Q: A glutamate juts from a helix of the target, a conserved euryarchaeal protein from Thermoprotei, and a nanobody is modelled against it.

The target sequence: MVQPRVEGTGFGYIVINGACYEYDVVIYPDGTVARRPKYLSSSRKNVYGHTPLSRREAEHILSKAGQVDYIVIGTGQYGALPVEDDAKELFSARAKLVLKPTRQAIEEYNRLAGEGHRVLAVFHVTC

The starting nanobody: EVQLVESGGGVVQPGGSLRLSCVASRIAVSSSAWAWYRQTPGNQRDWLATISRGGLTAYADSVKGRFTVSRDNAKNTVYLQMNSLRPEDTALYYCRDNKYGYWGQGTLVTVSS

Where do the two meet?

A: That glutamate, the target's E89, faces the nanobody's CDR2, while CDR1 and CDR3 reach target A93. From the framework, W47 rests on target R94, and D61 hydrogen-bonds to target S63 and forms a salt bridge with target K64. Numbering is sequential along each chain, with no antibody scheme. Every structure and binding verdict here is computed, and none is measured.

Q: Each step alters the nanobody's parent sequence, the best so far. The first makes S52→Y and L56→F in CDR2. S52 hydrogen-bonds to target E89, and L56 lies against target R55, D86, E89 and L90. What happens?

A: The variant is predicted to bind far more weakly, with no reliable placement on the target. Two aromatic rings may crowd a closely fitted loop. The parent sequence stays.

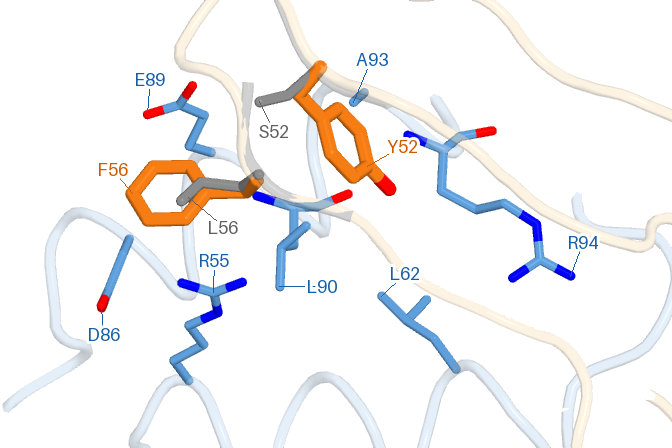
S52→Y and L56→F near target R55, D86, E89 and L90, with old side chains gray, new ones orange and target residues blue. The close-ups each come from a single predicted structure, whose polar contacts are dashed; a bond that most other predictions lack is treated as absent in the text.

Q: What about L56→A with Y59→S? The leucine has those four target neighbours, while Y59, also in CDR2, only grazes target S63.

A: The modelled interaction gets much weaker, and the pose becomes uncertain. Alanine probably leaves a gap where leucine covers the target, though losing the tyrosine could also matter. Neither is kept.

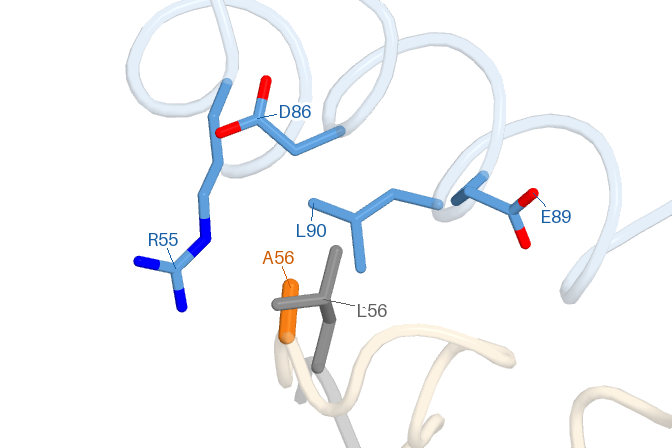
L56→A beside target R55, D86, E89 and L90.

Q: Next come S52→T and G54→L. Both old residues hydrogen-bond to target E89, the glycine through its backbone.

A: This is expected to be a much weaker binder, with no trustworthy pose, so it is dropped. Threonine retains a hydroxyl, but its extra methyl, or the leucine's bulk, may disturb the fit around the glutamate.

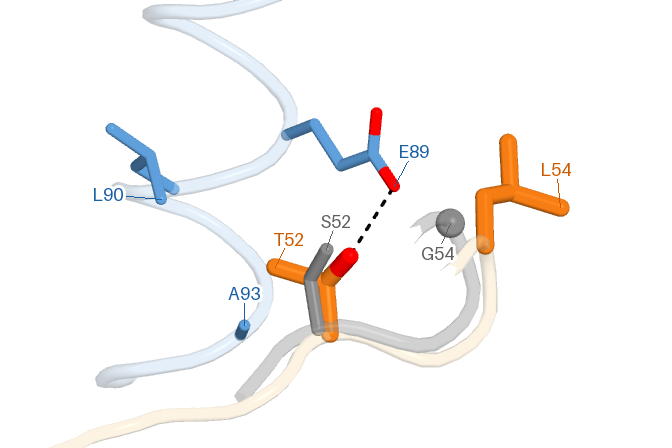
S52→T and G54→L near target E89, L90 and A93.

Q: And A33→K with G54→T? A33 in CDR1 rests on target A93, and G54 makes that backbone bond to target E89.

A: The variant is predicted to bind more tightly and becomes the parent sequence. K33 still meets target A93 and adds a hydrogen bond to the backbone of target S92. T54 keeps the backbone bond to E89, adds another hydrogen bond and nestles against it, while L56 loses touch with target R55. The new polar contacts may explain the gain, but the two substitutions cannot be credited separately.

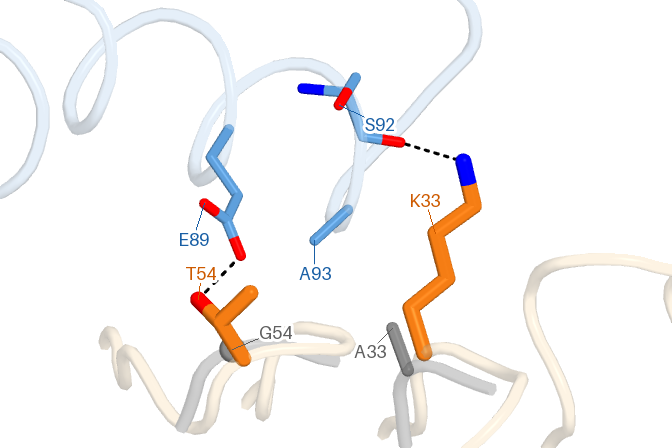
A33→K and G54→T with target E89, S92 and A93.

Q: How do Y59→L and N98→D fare? Y59 brushes target S63, and N98 in CDR3 hydrogen-bonds to the backbone of target A93.

A: Predicted binding is far weaker, and no convincing complex emerges. Asparagine's amide can donate a hydrogen bond to a backbone carbonyl, which charged aspartate cannot, so that link may be lost. Both are discarded.

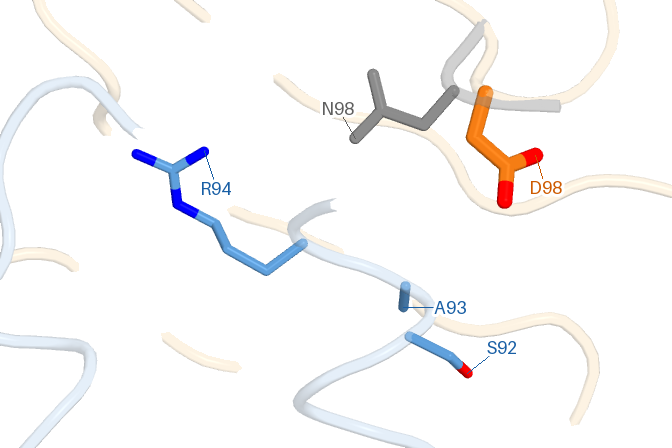
N98→D beside target S92, A93 and R94.

Q: This step makes S52→G, R53→K and T54→S. S52 and T54 hydrogen-bond to target E89, which R53 hardly reaches.

A: The modelled interaction gets much weaker, leaving the placement in doubt and the parent sequence unchanged. The other two substitutions are conservative, so the missing hydroxyl at 52 is a plausible cause, though it is not isolated.

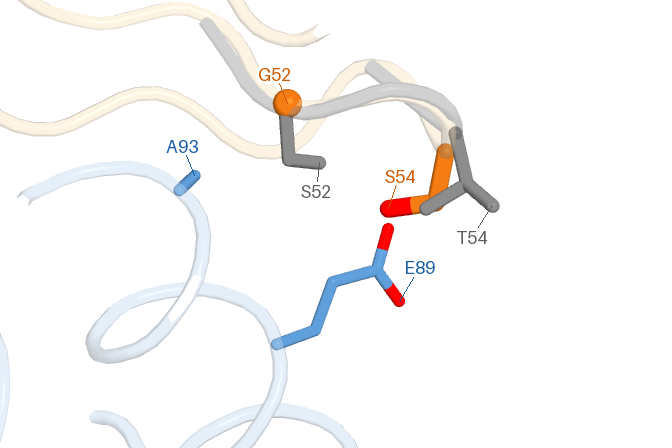
T54→S and S52→G near target E89 and A93.

Q: Suppose CDR2 takes T50→Y and T57→W. T50 sits against target A93, and T57 only skims target R55, E59 and L90.

A: That pair is expected to make a far weaker binder, with no dependable pose, and is set aside. T50 already touches the helix, so a tyrosine may have no room, and tryptophan adds still more bulk.

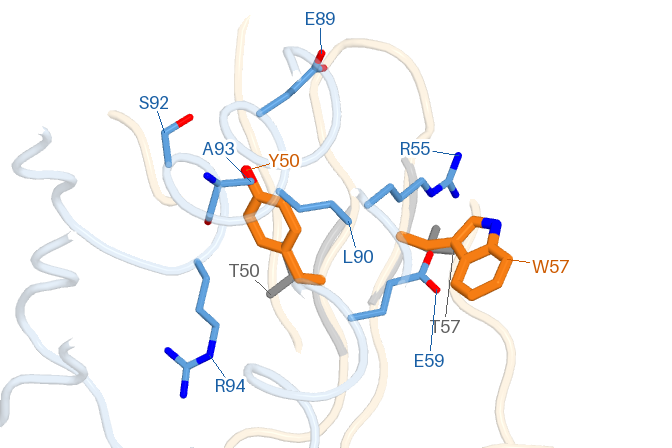
T50→Y and T57→W near target R55, E59, L90 and A93.

Q: What follows from K33→H and T50→F? Both old residues contact target A93, and the lysine also bonds to the backbone of target S92.

A: The nanobody is predicted to bind much more weakly and has no settled position, so neither substitution survives. Two rings beside the same small alanine could hold the helix away.

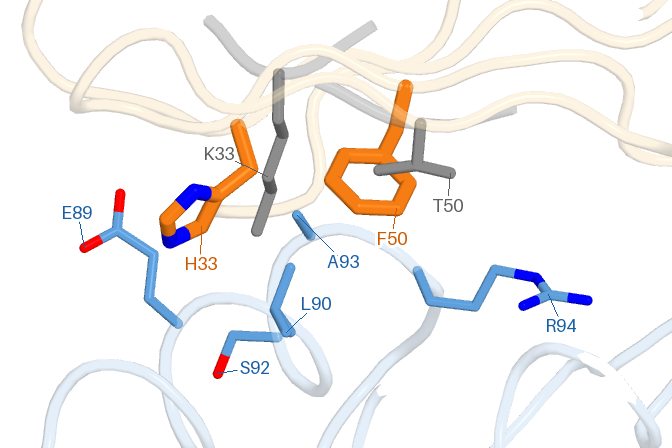
K33→H and T50→F around target S92 and A93.

Q: Now T57→Y and N98→Y, replacing the light touch on target R55, E59 and L90 and the hydrogen bond to target A93's backbone?

A: Here the modelled interaction gets far weaker, without a credible pose. Tyrosine can donate a hydrogen bond, but probably not from the spot that short asparagine reaches. The ring at 57 may contribute too. The parent sequence stands.

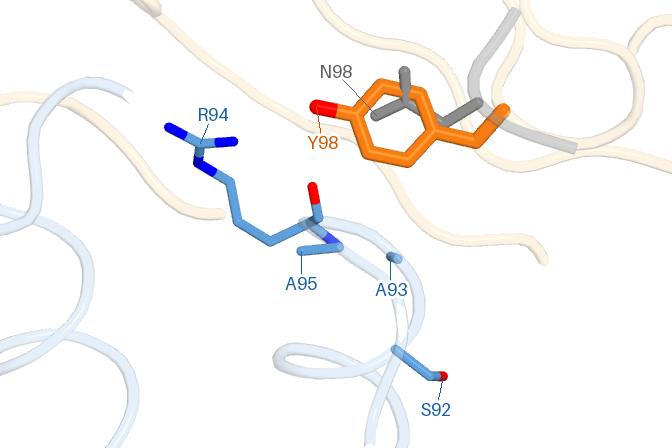
N98→Y beside target S92, A93, R94 and A95.

Q: Then T54→G, restoring the glycine, with T57→S. T54 makes two hydrogen bonds to target E89, and T57 lies at the fringe of target R55, E59 and L90.

A: This is expected to be a stronger binder, and both substitutions carry forward. G54 keeps only the backbone bond to E89, S57 remains as peripheral as the threonine, and L56 regains target R55. The contacts do not clearly explain the gain, but the extra bond from T54 appears dispensable.

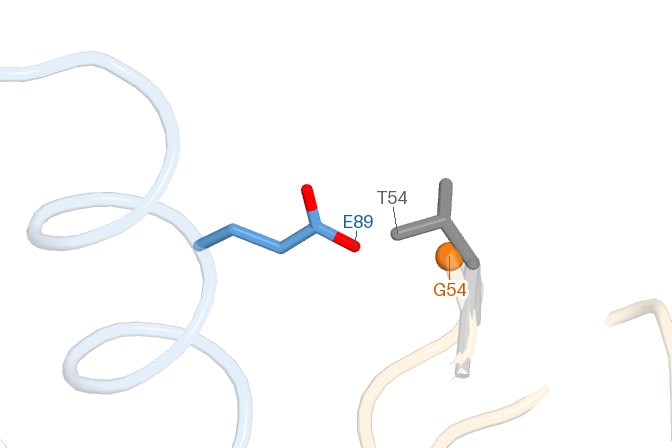
T54→G beside target E89.

Q: What of K33→Y with N98→E? K33 touches target A93 and bonds to the backbone of target S92, while N98 bonds to that of A93.

A: A large loss of binding is predicted, and the arrangement is unreliable, so both are rejected. Glutamate, like aspartate, lacks a side-chain donor, and a ring at 33 may be too broad.

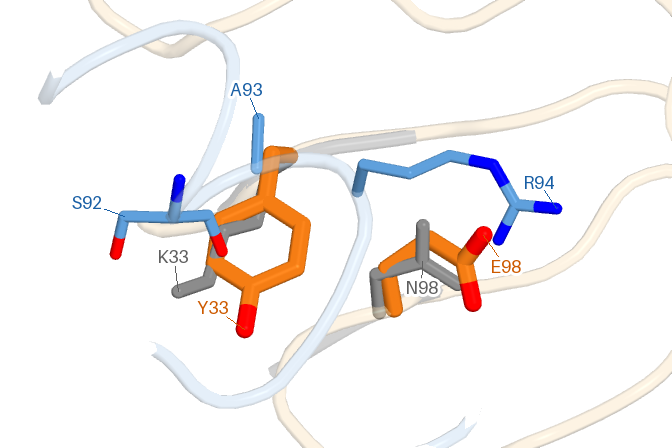
K33→Y and N98→E near target S92, A93 and R94.

Q: And T50→Y with L56→V? T50 leans on target A93, and L56 spans target R55, D86, E89 and L90.

A: The variant is predicted to bind far more weakly, with no clear docking position, and is not kept. Tyrosine may again crowd the helix, while valine, though hydrophobic, may fall short of leucine's reach.

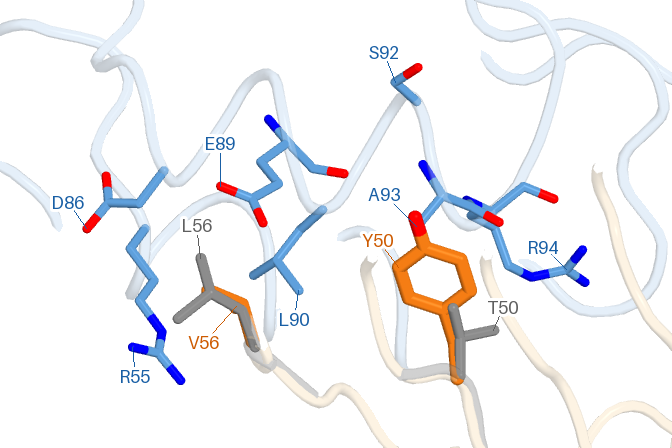
L56→V and T50→Y near target D86, E89, L90 and A93.

Q: How about S52→I and G55→F? S52 hydrogen-bonds to target E89, and the nanobody's G55 scarcely meets it.

A: A much weaker binder is expected, its pose unresolved, so the parent sequence remains. Isoleucine offers the carboxylate no hydrogen bond, and the loop may need glycine's flexibility at 55.

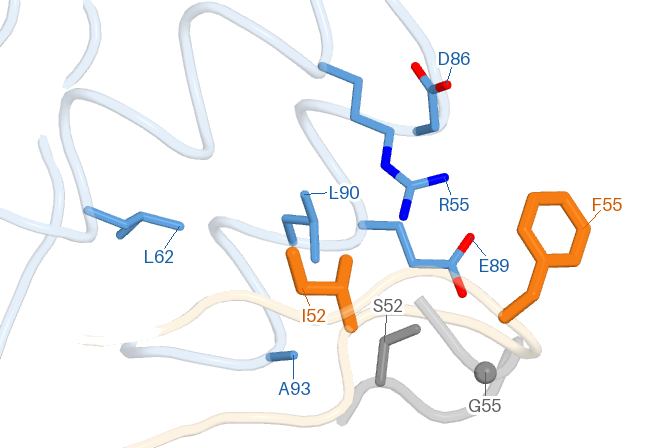
S52→I and G55→F near target R55, D86, E89 and L90.

Q: Take K33→P, S57→T and A58→T together. K33 contacts target S92 and A93. In CDR2, S57 grazes target R55, E59 and L90, and A58 is just within reach of target L62 and L90.

A: The modelled interaction gets stronger, making this the parent sequence. P33 rests on target A93 without the bond to S92, and T57 stays marginal. T58 now presses against target E59 and L90. Threonine may fill space that alanine leaves open, and proline may steady CDR1, but their shares are unknown.

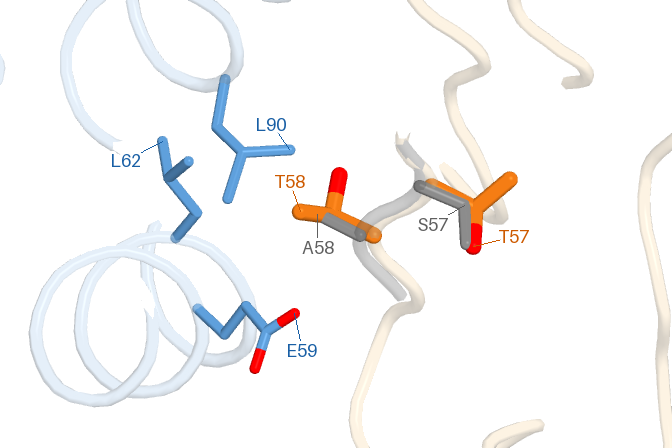
A58→T and S57→T with target E59, L62 and L90.

Q: What do P33→G and L56→G do? The proline touches target A93, and the leucine now covers target D86, E89 and L90.

A: They are predicted to make the nanobody bind much more weakly, with no believable pose, and are dropped. Removing both side chains probably sacrifices packing and loosens two loops.

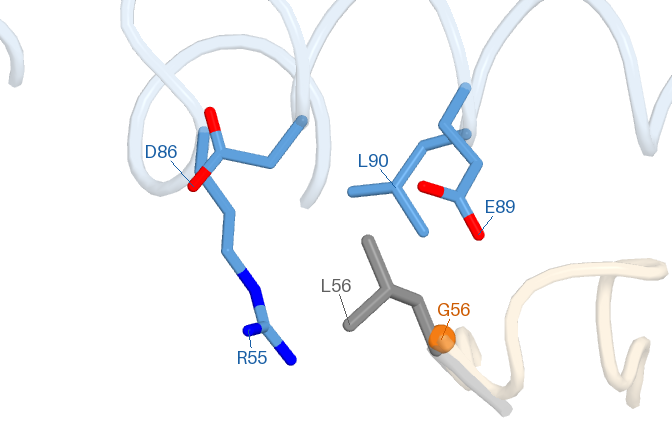
L56→G beside target R55, D86, E89 and L90.

Q: And G54→E, L56→D and T58→D? G54 bonds through its backbone to target E89, L56 covers target D86, E89 and L90, and T58 meets target E59 and L90.

A: The result is expected to be a far weaker binder, with no secure placement, and is not adopted. Three new carboxylates would face the target's acidic E59, D86 and E89, so repulsion is a likely cause, along with lost hydrophobic contact on L90.

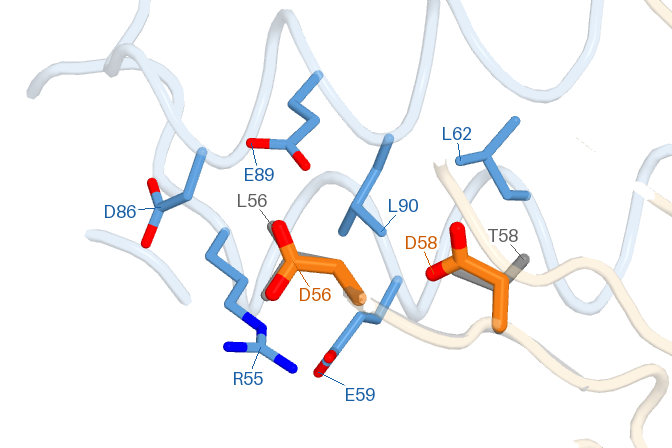
L56→D and T58→D near target E59, D86, E89 and L90.

Q: Which design comes out best overall?

A: The one from the step combining K33→P, S57→T and A58→T. Positions 54 and 57 have returned to their original residues, so it differs from the start only by A33→P and A58→T. It is predicted to bind much more tightly than the starting nanobody, although confidence in its interface is moderate.

Its sequence: EVQLVESGGGVVQPGGSLRLSCVASRIAVSSSPWAWYRQTPGNQRDWLATISRGGLTTYADSVKGRFTVSRDNAKNTVYLQMNSLRPEDTALYYCRDNKYGYWGQGTLVTVSS

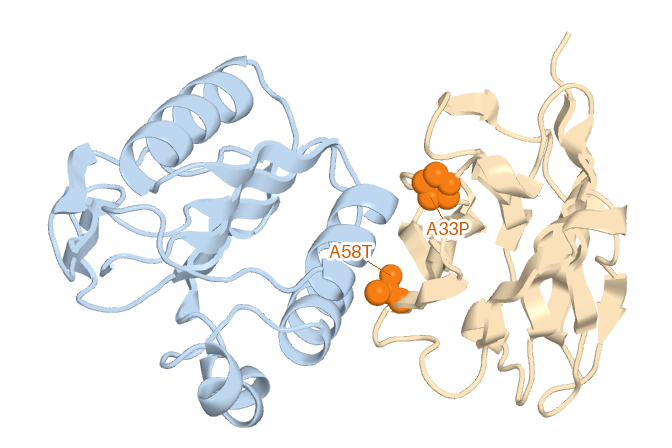
The whole final complex, with the target pale blue, the nanobody pale orange and side chains that differ from the start as orange spheres.

Q: What does this target want from a binder?

A: The predictions favor a close fit along the helix bearing target E89, L90 and A93. On the nanobody, that means a small hydroxyl at S52 and the backbone of G54 for the glutamate, with leucine at 56 and threonine at 58 against L90. Around target A93, they favor compact T50, an amide at N98 and proline at 33, where lysine also fits. Framework W47 and D61, never varied, supply the contacts with target R94, S63 and K64.

They disfavor aromatic rings at 33, 50, 52, 55 to 57 and 98, shorter side chains at 56, replacement of S52 or Y59, and acidic residues at 98 or facing the target's acidic patch. Every step changes several residues at once, so these preferences are inferred from combinations.